# Binding a Transposase Surface: Problems and Solutions

## The chemical problem

The target is a transposase, or perhaps one domain of it. Its site asks one small protein to satisfy very different neighbours: greasy F34, M85 and W92, acidic D37, E88 and D90, basic K32, and the small or polar A38, N39 and T83. Y111 lies at another edge. A good binder must bury the greasy parts without leaving the charges unanswered.

Target sequence: MELITAEIRGALLANGRRAAQGEDIDPLPVVKLFTPDANATWLLTEVDVEDPDLLFGLCDLGVGSPELGCVSLAELQHIRGATGMSIERDLWFEPKQSLSAYAREAVAAGYISA

The starting binder is a 90-residue minibinder. Its helix 5 carries M77, R78, F81, H82, H85 and Y86 towards the site, helix 2 adds V29 and L33, and a loop brings R19 to the target's Y111.

Starting design: RNEDRVDVEELAEELSGLRDHDALAAIAVVIFLHVPDLEDAIDDMREAARLFGLGDEYDRELAEKRAEGENEREDIMRFVFHFIHYKLGQ

This is the structural model for those sequences.
């Protein structure tokens, strides 16, 4: 499955350009990625304007410590869960709040609820 | 020997400190790593789903997928993990 479609990349890059220009943005997450056979979730908002492999968002690696940070698209494409399944894009994801709001909830809960 | 099954009730009790999604997903991982016979894995997974109150939905939705021709081990594993994600992982 394609993790980042052309449409999703366009939205991530638009946000990345605004952030690079110094705008204080707090967008809705553009895409949710998850590990079917593990406990990791990513809510991504931006791609770096100078590095198309470097994504930014809320990262939950399933260890009780969700945090904002960067992740490599190439790394995500190579991750396999406990039974060998790849990371998937959540096709039914409907963002309900800003990235910072998801982050505050996730820090309080110890995991992303999305 | 025919002892490649999972004691689902015991495993669920050991994982009772986890949220439901994490517990059921971990049980599913153990089943598919340790139960080589697919129908036995489906049966162990049915018991796990029943313990989490999802037994009827599991049976109905799995039957629909199998009727559509999704009957290989990979198809069943994909169904199970997607089922857990969408029922418990939101």
């Amino acid at each position: 499955m394609e993790l980042i479609t052309a449409e999703i990349r366009g939205a991530l890059l638009a946000n990345g350009r605004r952030a690079a220009q110094g705008e204080d943005i707090d967008p809705l997450p553009v895409v949710k990625l998850f590990t079917p056979d593990a406990n990791a979730t990513w809510l991504l908002t931006e791609v770096d304007v100078e590095d198309p492999d470097l994504l930014f968002g809320l990262c939950d690696l399933g260890v009780g410590s969700p945090e904002l940070g960067c992740v490599s698209l190439a790394e995500l494409q190579h991750i396999r869960g406990a039974t060998g399944m790849s990371i998937e894009r959540d096709l039914w994801f409907e963002p309900k709040q800003s990235l910072s709001a998801y982050a505050r909830e996730a820090v309080a809960a110890g995991y992303i609820s999305a | 020997r025919n002892e490649d099954r999972v004691d689902v009730e015991e495993l669920a009790e050991e994982l009772s400190g986890l949220r439901d999604h994490d517990a059921l997903a971990a049980i599913a991982v153990v089943i598919f790593l340790h139960v080589p016979d697919l129908e036995d894995a489906i049966d162990d997974m049915r018991e796990a789903a029943r313990l989490f109150g999802l037994g009827d939905e599991y049976d109905r939705e799995l039957a629909e997928k199998r009727a559509e021709g999704e009957n290989e081990r990979e198809d069943i594993m994909r169904f199970v993990f997607h089922f857990i994600h969408y029922k418990l992982g939101q």

All the complexes here are modelled, and the verdicts on binding are computed from those models, not measured. Each mutant is compared with the incumbent, the best design so far.

## Helix 2, helix 5 and the chain end

Problem: F32 and L33 sit on the binder's helix 2, and Q90 is its last residue. Could you be kind and say whether after F32L, L33V and Q90L the binder attaches to the target better than before?

Solution: No, it is predicted to attach far less well. In the incumbent, L33 rests against the target's T83, while V33 only grazes it. L32 loses F32's slight touch on T83. L90 does settle on the target's A114, and H85 gains a hydrogen bond to K32, but neither rescues the mutant. Valine is smaller than leucine, so a thinner contact at T83 may be part of the cost. The starting design remains the incumbent.

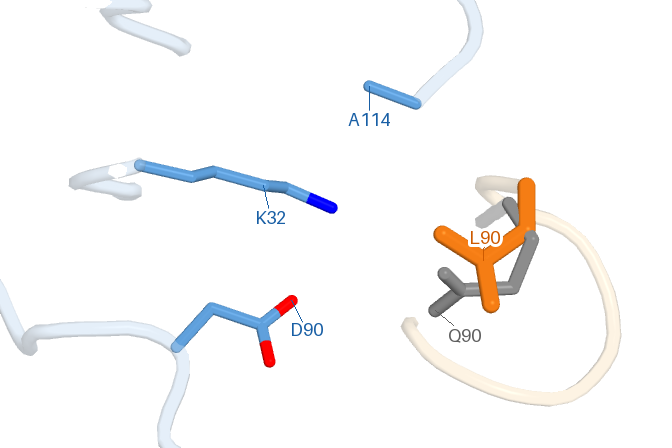
Close-up of the Q90L swap, with the old side chain in gray, the new one in orange and the target's K32, D90 and A114 in blue. Throughout, dashed lines are the polar contacts of just the one model drawn; some don't hold up in repeat predictions, and the text doesn't count them.

Problem: R78, H85 and Y86 all lie on the binder's helix 5. What would you expect if R78H, H85I and Y86F were applied together and then tested against the target?

Solution: Expect much weaker binding, according to the prediction. In the incumbent, R78 lies against the target's M85, H85 covers F34 and hydrogen-bonds to D90, and Y86 hydrogen-bonds to D90 while resting on W92. The mutant's placement is too uncertain for its new contacts to be read. Isoleucine and phenylalanine have no side-chain polar group to offer D90, which probably hurts, though three swaps share the blame. The incumbent stays.

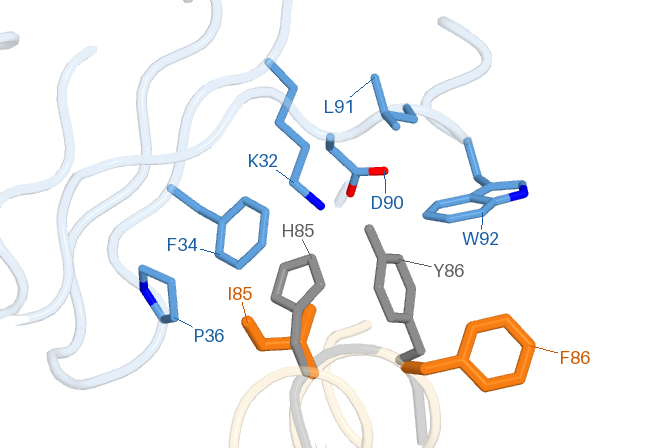
Close-up of the H85I and Y86F swaps, laid onto the earlier design's pose, with the target's K32, F34, P36, D90, L91 and W92.

Problem: A25 is on the binder's helix 2, and Q90 ends the chain. Could you please describe how the A25S, Q90R variant fares against the target compared with the incumbent?

Solution: It fares better, by the computed verdict. S25 makes only light contact with the target's P36, A38 and N39, where A25 brushes N39 alone. R90 now lies against A114, replacing the faint touches of Q90. Arginine's longer side chain may help it settle there, but the two swaps arrive together and neither can claim the gain. Both carry forward in the new incumbent.

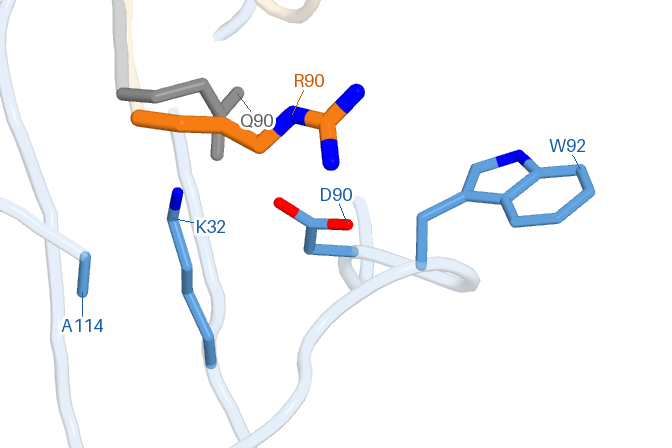
Close-up of the Q90R swap, with the target's K32, D90, W92 and A114.

## Away from the contacts, and back to helix 5

Problem: D20 is on helix 2 and R73 on helix 5 of the binder. Is complex formation with the target favoured or disfavoured by D20A plus R73Y?

Solution: Neither; predicted binding is about unchanged. No lasting target contact is seen at either position, before or after. Residues this far from the partner can plausibly change character without much effect on the interface. The incumbent is kept, without these swaps.

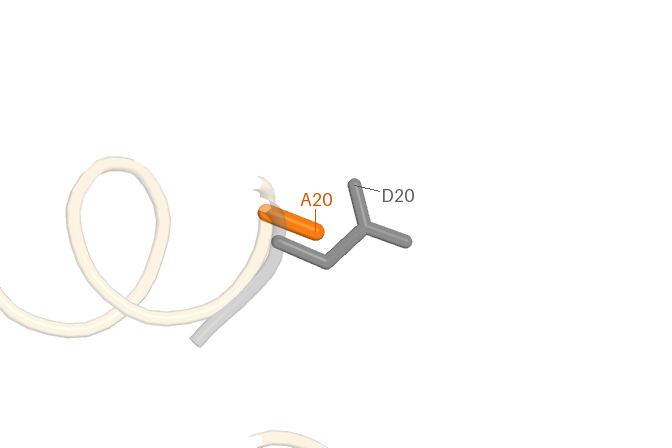
Close-up of the D20A swap, where no target residue is close enough to be drawn.

Problem: R19 sits in a binder loop, with H82 and Y86 on helix 5. Could you say whether R19I, H82K and Y86M together make the binder attach better than the incumbent?

Solution: No, the modelled binding is far weaker. Yet much of the contact survives: I19 still covers the target's Y111, and K82 exchanges H82's hydrogen bond to E88 for a salt bridge. R90 even picks up Y111 and a backbone hydrogen bond to K32. The visible loss is at position 86, where methionine keeps W92 but leaves D90. Lacking tyrosine's polar group, it may suit that acidic neighbour less, but the contacts do not fully explain so large a drop. The incumbent stands.

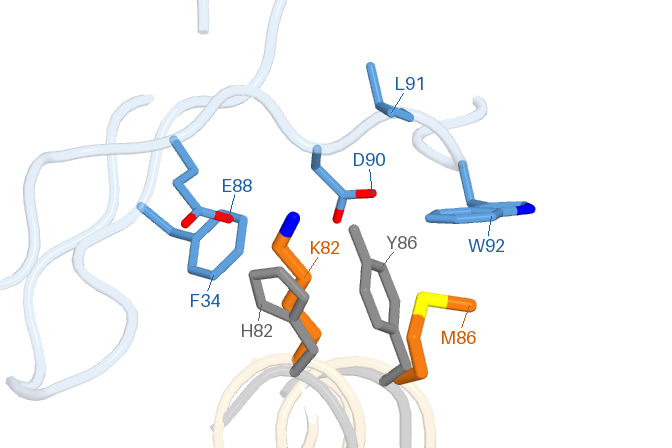
Close-up of the Y86M and H82K swaps, with the target's F34, E88, D90, L91 and W92.

Problem: L33 on helix 2 and F81 on helix 5 belong to the binder's greasy face. What would you expect from L33W with F81M?

Solution: Expect far weaker binding, as the model has it. W33 only skims the target's A82 and T83, where L33 sits firmly on T83. M81 holds P36, D37 and M85 but gives up T83. Tryptophan is much bulkier than leucine and may not fit well here; the share owed to F81M stays unknown. R90 also ends up near K32, a like charge. The incumbent is unchanged.

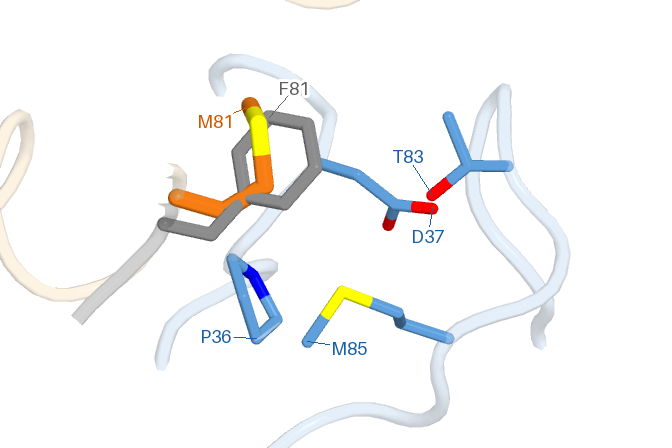
Close-up of the F81M swap, with the target's P36, D37, T83 and M85.

## Position 25 and its neighbours

Problem: R19 is in a loop, while D22 and S25 are on the binder's helix 2. How, does the R19H, D22Q, S25L variant fare against the incumbent?

Solution: It fares about equally in the prediction. H19 keeps the target's Y111. Q22 loosens D22's hold on N39, while L25 gains firm contact with D37 and A38, and R90 reaches S113. Leucine's larger nonpolar surface probably explains the new contact at 25, and the losses and gains may roughly cancel. The incumbent stays, with S25.

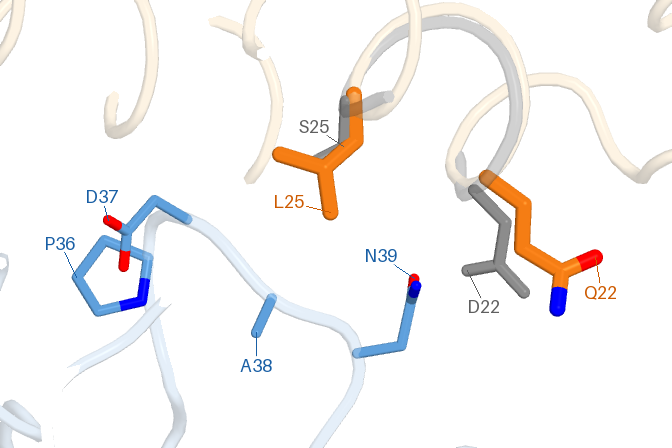
Close-up of the S25L and D22Q swaps, with the target's P36, D37, A38 and N39.

Problem: R1 lies in the loop that starts the binder, S25 on helix 2 and R73 on helix 5. Is complex formation favoured or disfavoured by R1S, S25V and R73Y?

Solution: Favoured, and by a large predicted margin. Positions 1 and 73 have no steady target contact before or after. V25, by contrast, sits firmly on the target's D37 and A38, where S25 only brushes the loop; V29 lets go of A82. Valine's nonpolar side chain likely suits A38 better than serine's. Still, L25 makes the same contacts in an earlier mutant without a gain, so contacts alone do not account for the size of this one. All three swaps carry forward, beside R90.

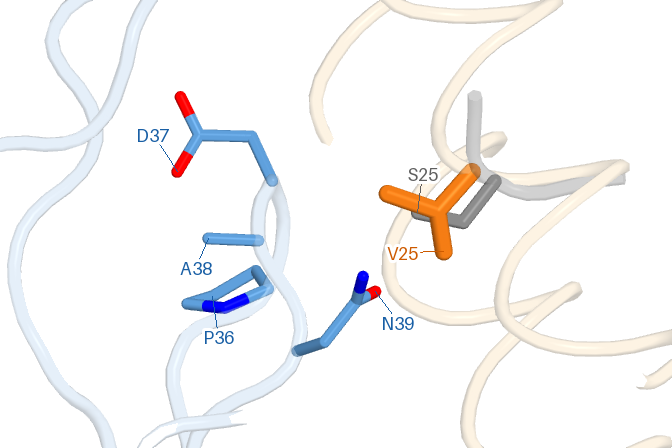
Close-up of the S25V swap, with the target's P36, D37, A38 and N39.

## F81 and the chain end

Problem: R19 is in a loop, D22 on helix 2 and R90 at the binder's end. Does the binder attach better than the incumbent after R19P, D22E and R90F?

Solution: No, it is expected to attach far less well. P19 loses the target's Y111, whereas E22 keeps N39. In the incumbent, R90's side chain hydrogen-bonds to the backbone of W92 and rests on that residue. F90 has backbone hydrogen bonds to K32 and A114 instead. Phenylalanine's side chain cannot form R90's hydrogen bond, a probable cost that is shared with the loss at 19. V29 regains A82, to little avail. The incumbent remains.

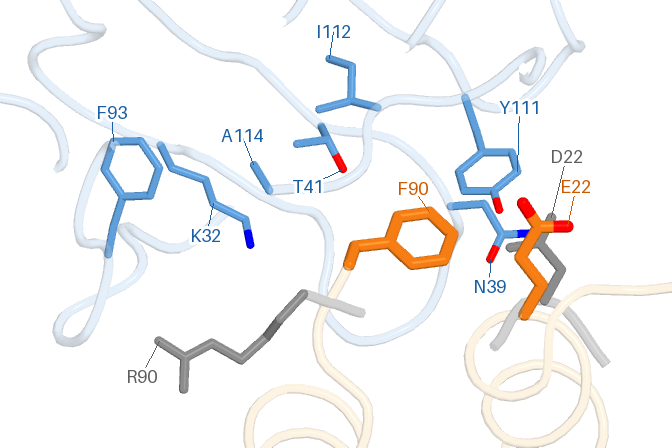
Close-up of the R90F and D22E swaps, with the target's K32, N39, T41, F93, Y111, I112 and A114.

Problem: H21 and V25 are on helix 2 of the binder, F81 on helix 5. What would you expect if H21S, V25I and F81D were applied together?

Solution: Expect much weaker binding, on the computed evidence. The model cannot place this mutant reliably, so only the old contacts are known: F81 on the target's P36, D37, T83 and M85, V25 on D37 and A38, and H21 lightly on A38 and N39. Aspartate at 81 brings a negative charge to a largely greasy spot that also holds the acidic D37, a likely source of trouble. The incumbent holds.

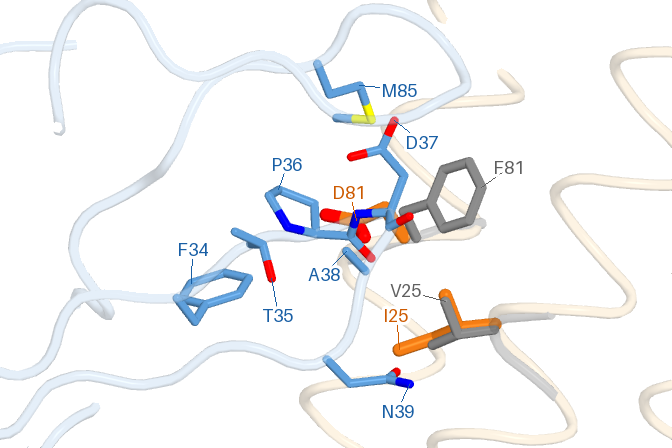
Close-up of the F81D and V25I swaps, laid onto the earlier design's pose, with the target's F34, T35, P36, D37, A38, N39 and M85.

Problem: L33, F81 and R90 come from the binder's helix 2, helix 5 and chain end. How does the L33F, F81I, R90M variant fare against the incumbent?

Solution: It fares far worse, the prediction says, and its pose is again unreliable. At stake are L33's contact with the target's T83, F81's broad contact and R90's hold on W92. All three replacements are nonpolar, so greasiness alone does not seem to be enough; methionine, for one, cannot supply arginine's hydrogen bond. Which swap matters most is unresolved. The incumbent stays.

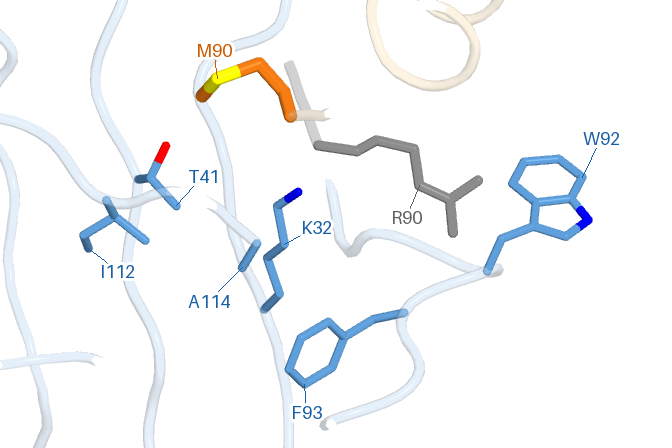
Close-up of the R90M swap, with the target's K32, T41, W92, F93, I112 and A114.

Problem: R78 lies on helix 5 and R90 at the end of the binder. Is complex formation favoured or disfavoured by R78Q plus R90Q?

Solution: Disfavoured, by a plain predicted margin. Q78 still covers the target's M85 but loses R78's salt bridge with E88. Q90 gives up W92 and has a backbone-to-backbone hydrogen bond with A114 instead. Glutamine is neutral, so it cannot replace the salt bridge, which probably accounts for some of the loss. The incumbent keeps both arginines.

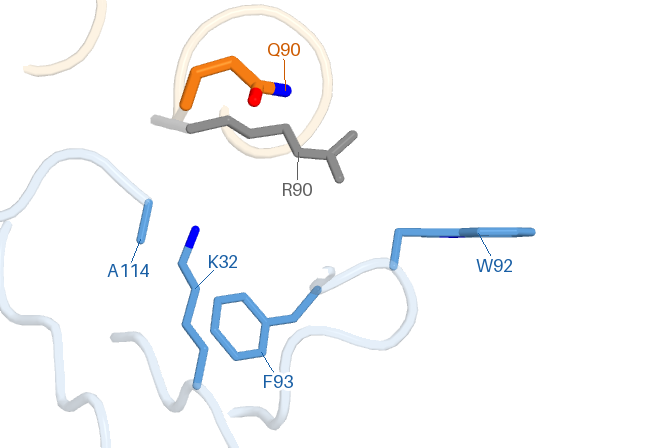
Close-up of the R90Q swap, with the target's K32, W92, F93 and A114.

Problem: D22 is on helix 2, F81 on helix 5 and R90 at the binder's end. Do D22Q, F81K and R90L together improve attachment over the incumbent?

Solution: No, attachment is predicted to be far poorer, with no dependable pose to inspect. The incumbent's D22 contact with the target's N39, F81's broad contact and R90's grip on W92 are all put at risk. Lysine at 81 places a charge among greasy neighbours such as M85, which is a likely penalty even with D37 nearby. The incumbent is retained.

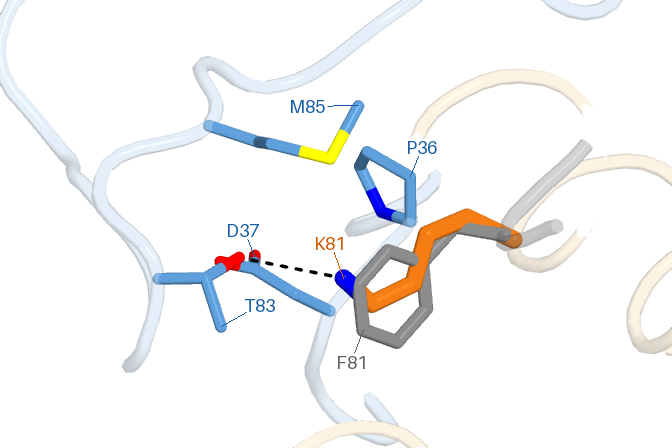
Close-up of the F81K swap, with the target's P36, D37, T83 and M85.

## Helix 2 again, and the loop at R19

Problem: V25 is on the binder's helix 2 and E70 in a loop. What would you expect from V25I with E70F?

Solution: Expect roughly unchanged binding, as modelled. I25 keeps V25's contacts with the target's D37 and A38, and position 70 touches nothing steadily in either form. H21 gains N39 and H85 a hydrogen bond to K32, without visible profit. Isoleucine and valine are similar nonpolar side chains, which fits the result. The incumbent keeps V25.

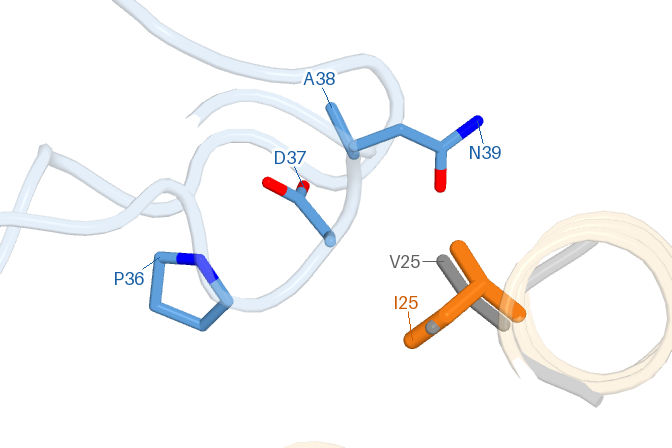
Close-up of the V25I swap, with the target's P36, D37, A38 and N39.

Problem: V25 and F32 are on helix 2, H82 on helix 5 of the binder. How does the V25Y, F32E, H82N variant compare with the incumbent?

Solution: It compares far worse in the prediction, and its pose cannot be trusted. The incumbent has V25 on the target's D37 and A38, F32 just touching T83, and H82 hydrogen-bonded to E88. Tyrosine is much larger than valine and may crowd the loop, but the other two swaps could be equally to blame. The incumbent stands.

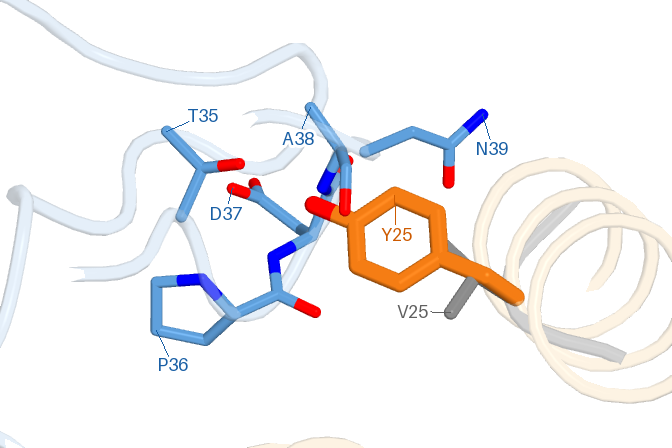
Close-up of the V25Y swap, laid onto the earlier design's pose, with the target's T35, P36, D37, A38 and N39.

Problem: R19 is in a loop and M77 on helix 5 of the binder. Is complex formation favoured or disfavoured by R19A and M77L?

Solution: Disfavoured, the model suggests, though not drastically. A19 loses the target's Y111, and R78's salt bridge with E88 disappears. L77 keeps T83 and adds M85. Alanine is probably too short to replace arginine's contact with Y111, though M77L may contribute too. The incumbent is unchanged.

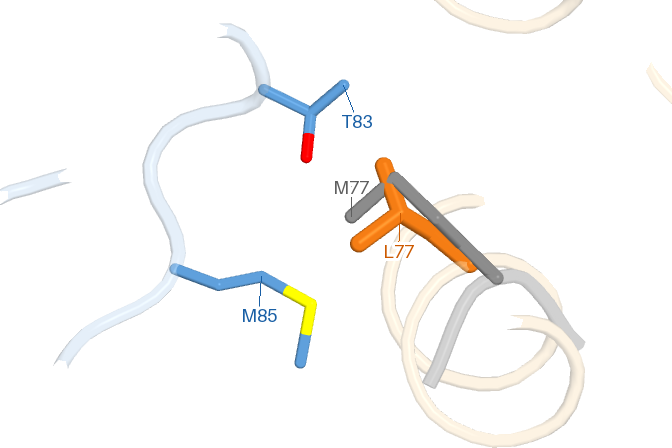
Close-up of the M77L swap, with the target's T83 and M85.

## What this target wants from a binder

The best design overall is the mutant that brought in R1S, S25V and R73Y on top of Q90R. It is predicted to bind far better than the starting design, and its modelled interface is confident.

Final design: SNEDRVDVEELAEELSGLRDHDALVAIAVVIFLHVPDLEDAIDDMREAARLFGLGDEYDRELAEKRAEGENEYEDIMRFVFHFIHYKLGR

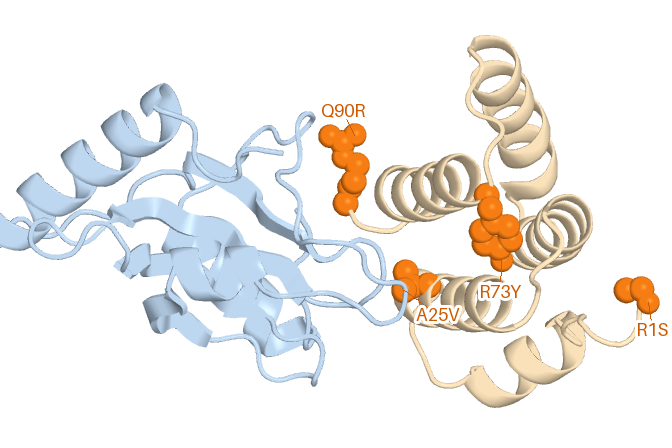
The whole final complex, with the target in pale blue, the binder in pale orange and the side chains that differ from the start as orange spheres.

The predictions favor a greasy centre with polar and charged residues around it. F81 spans the target's P36, D37, T83 and M85, and every mutant that replaces it, whether with a nonpolar or a charged residue, falls far behind. L33, against T83, shows the same pattern with smaller and bulkier replacements. Neither is ever swapped alone, so keeping both is prudent rather than proven.

At position 25, a modest nonpolar side chain suits D37 and A38: valine sits in the best design and isoleucine does about as well. Tyrosine appears only in a much weaker mutant.

Around the rim, arginine is the favoured choice at 78, facing E88, and at 90, holding W92. Losing them accompanies weaker predicted binding, again always in company. H82, H85 and Y86 give E88, D90 and W92 polar or aromatic partners, and their replacements also appear only in far weaker mutants. At 19, a side chain that reaches Y111 seems wise; proline and alanine do not, though keeping that contact is no guarantee of success.

Positions 1, 20, 70 and 73 touch nothing steadily and seem to offer freedom. What to avoid is a charge at 81, a shortened side chain at 19 and the loss of arginine at the chain's end.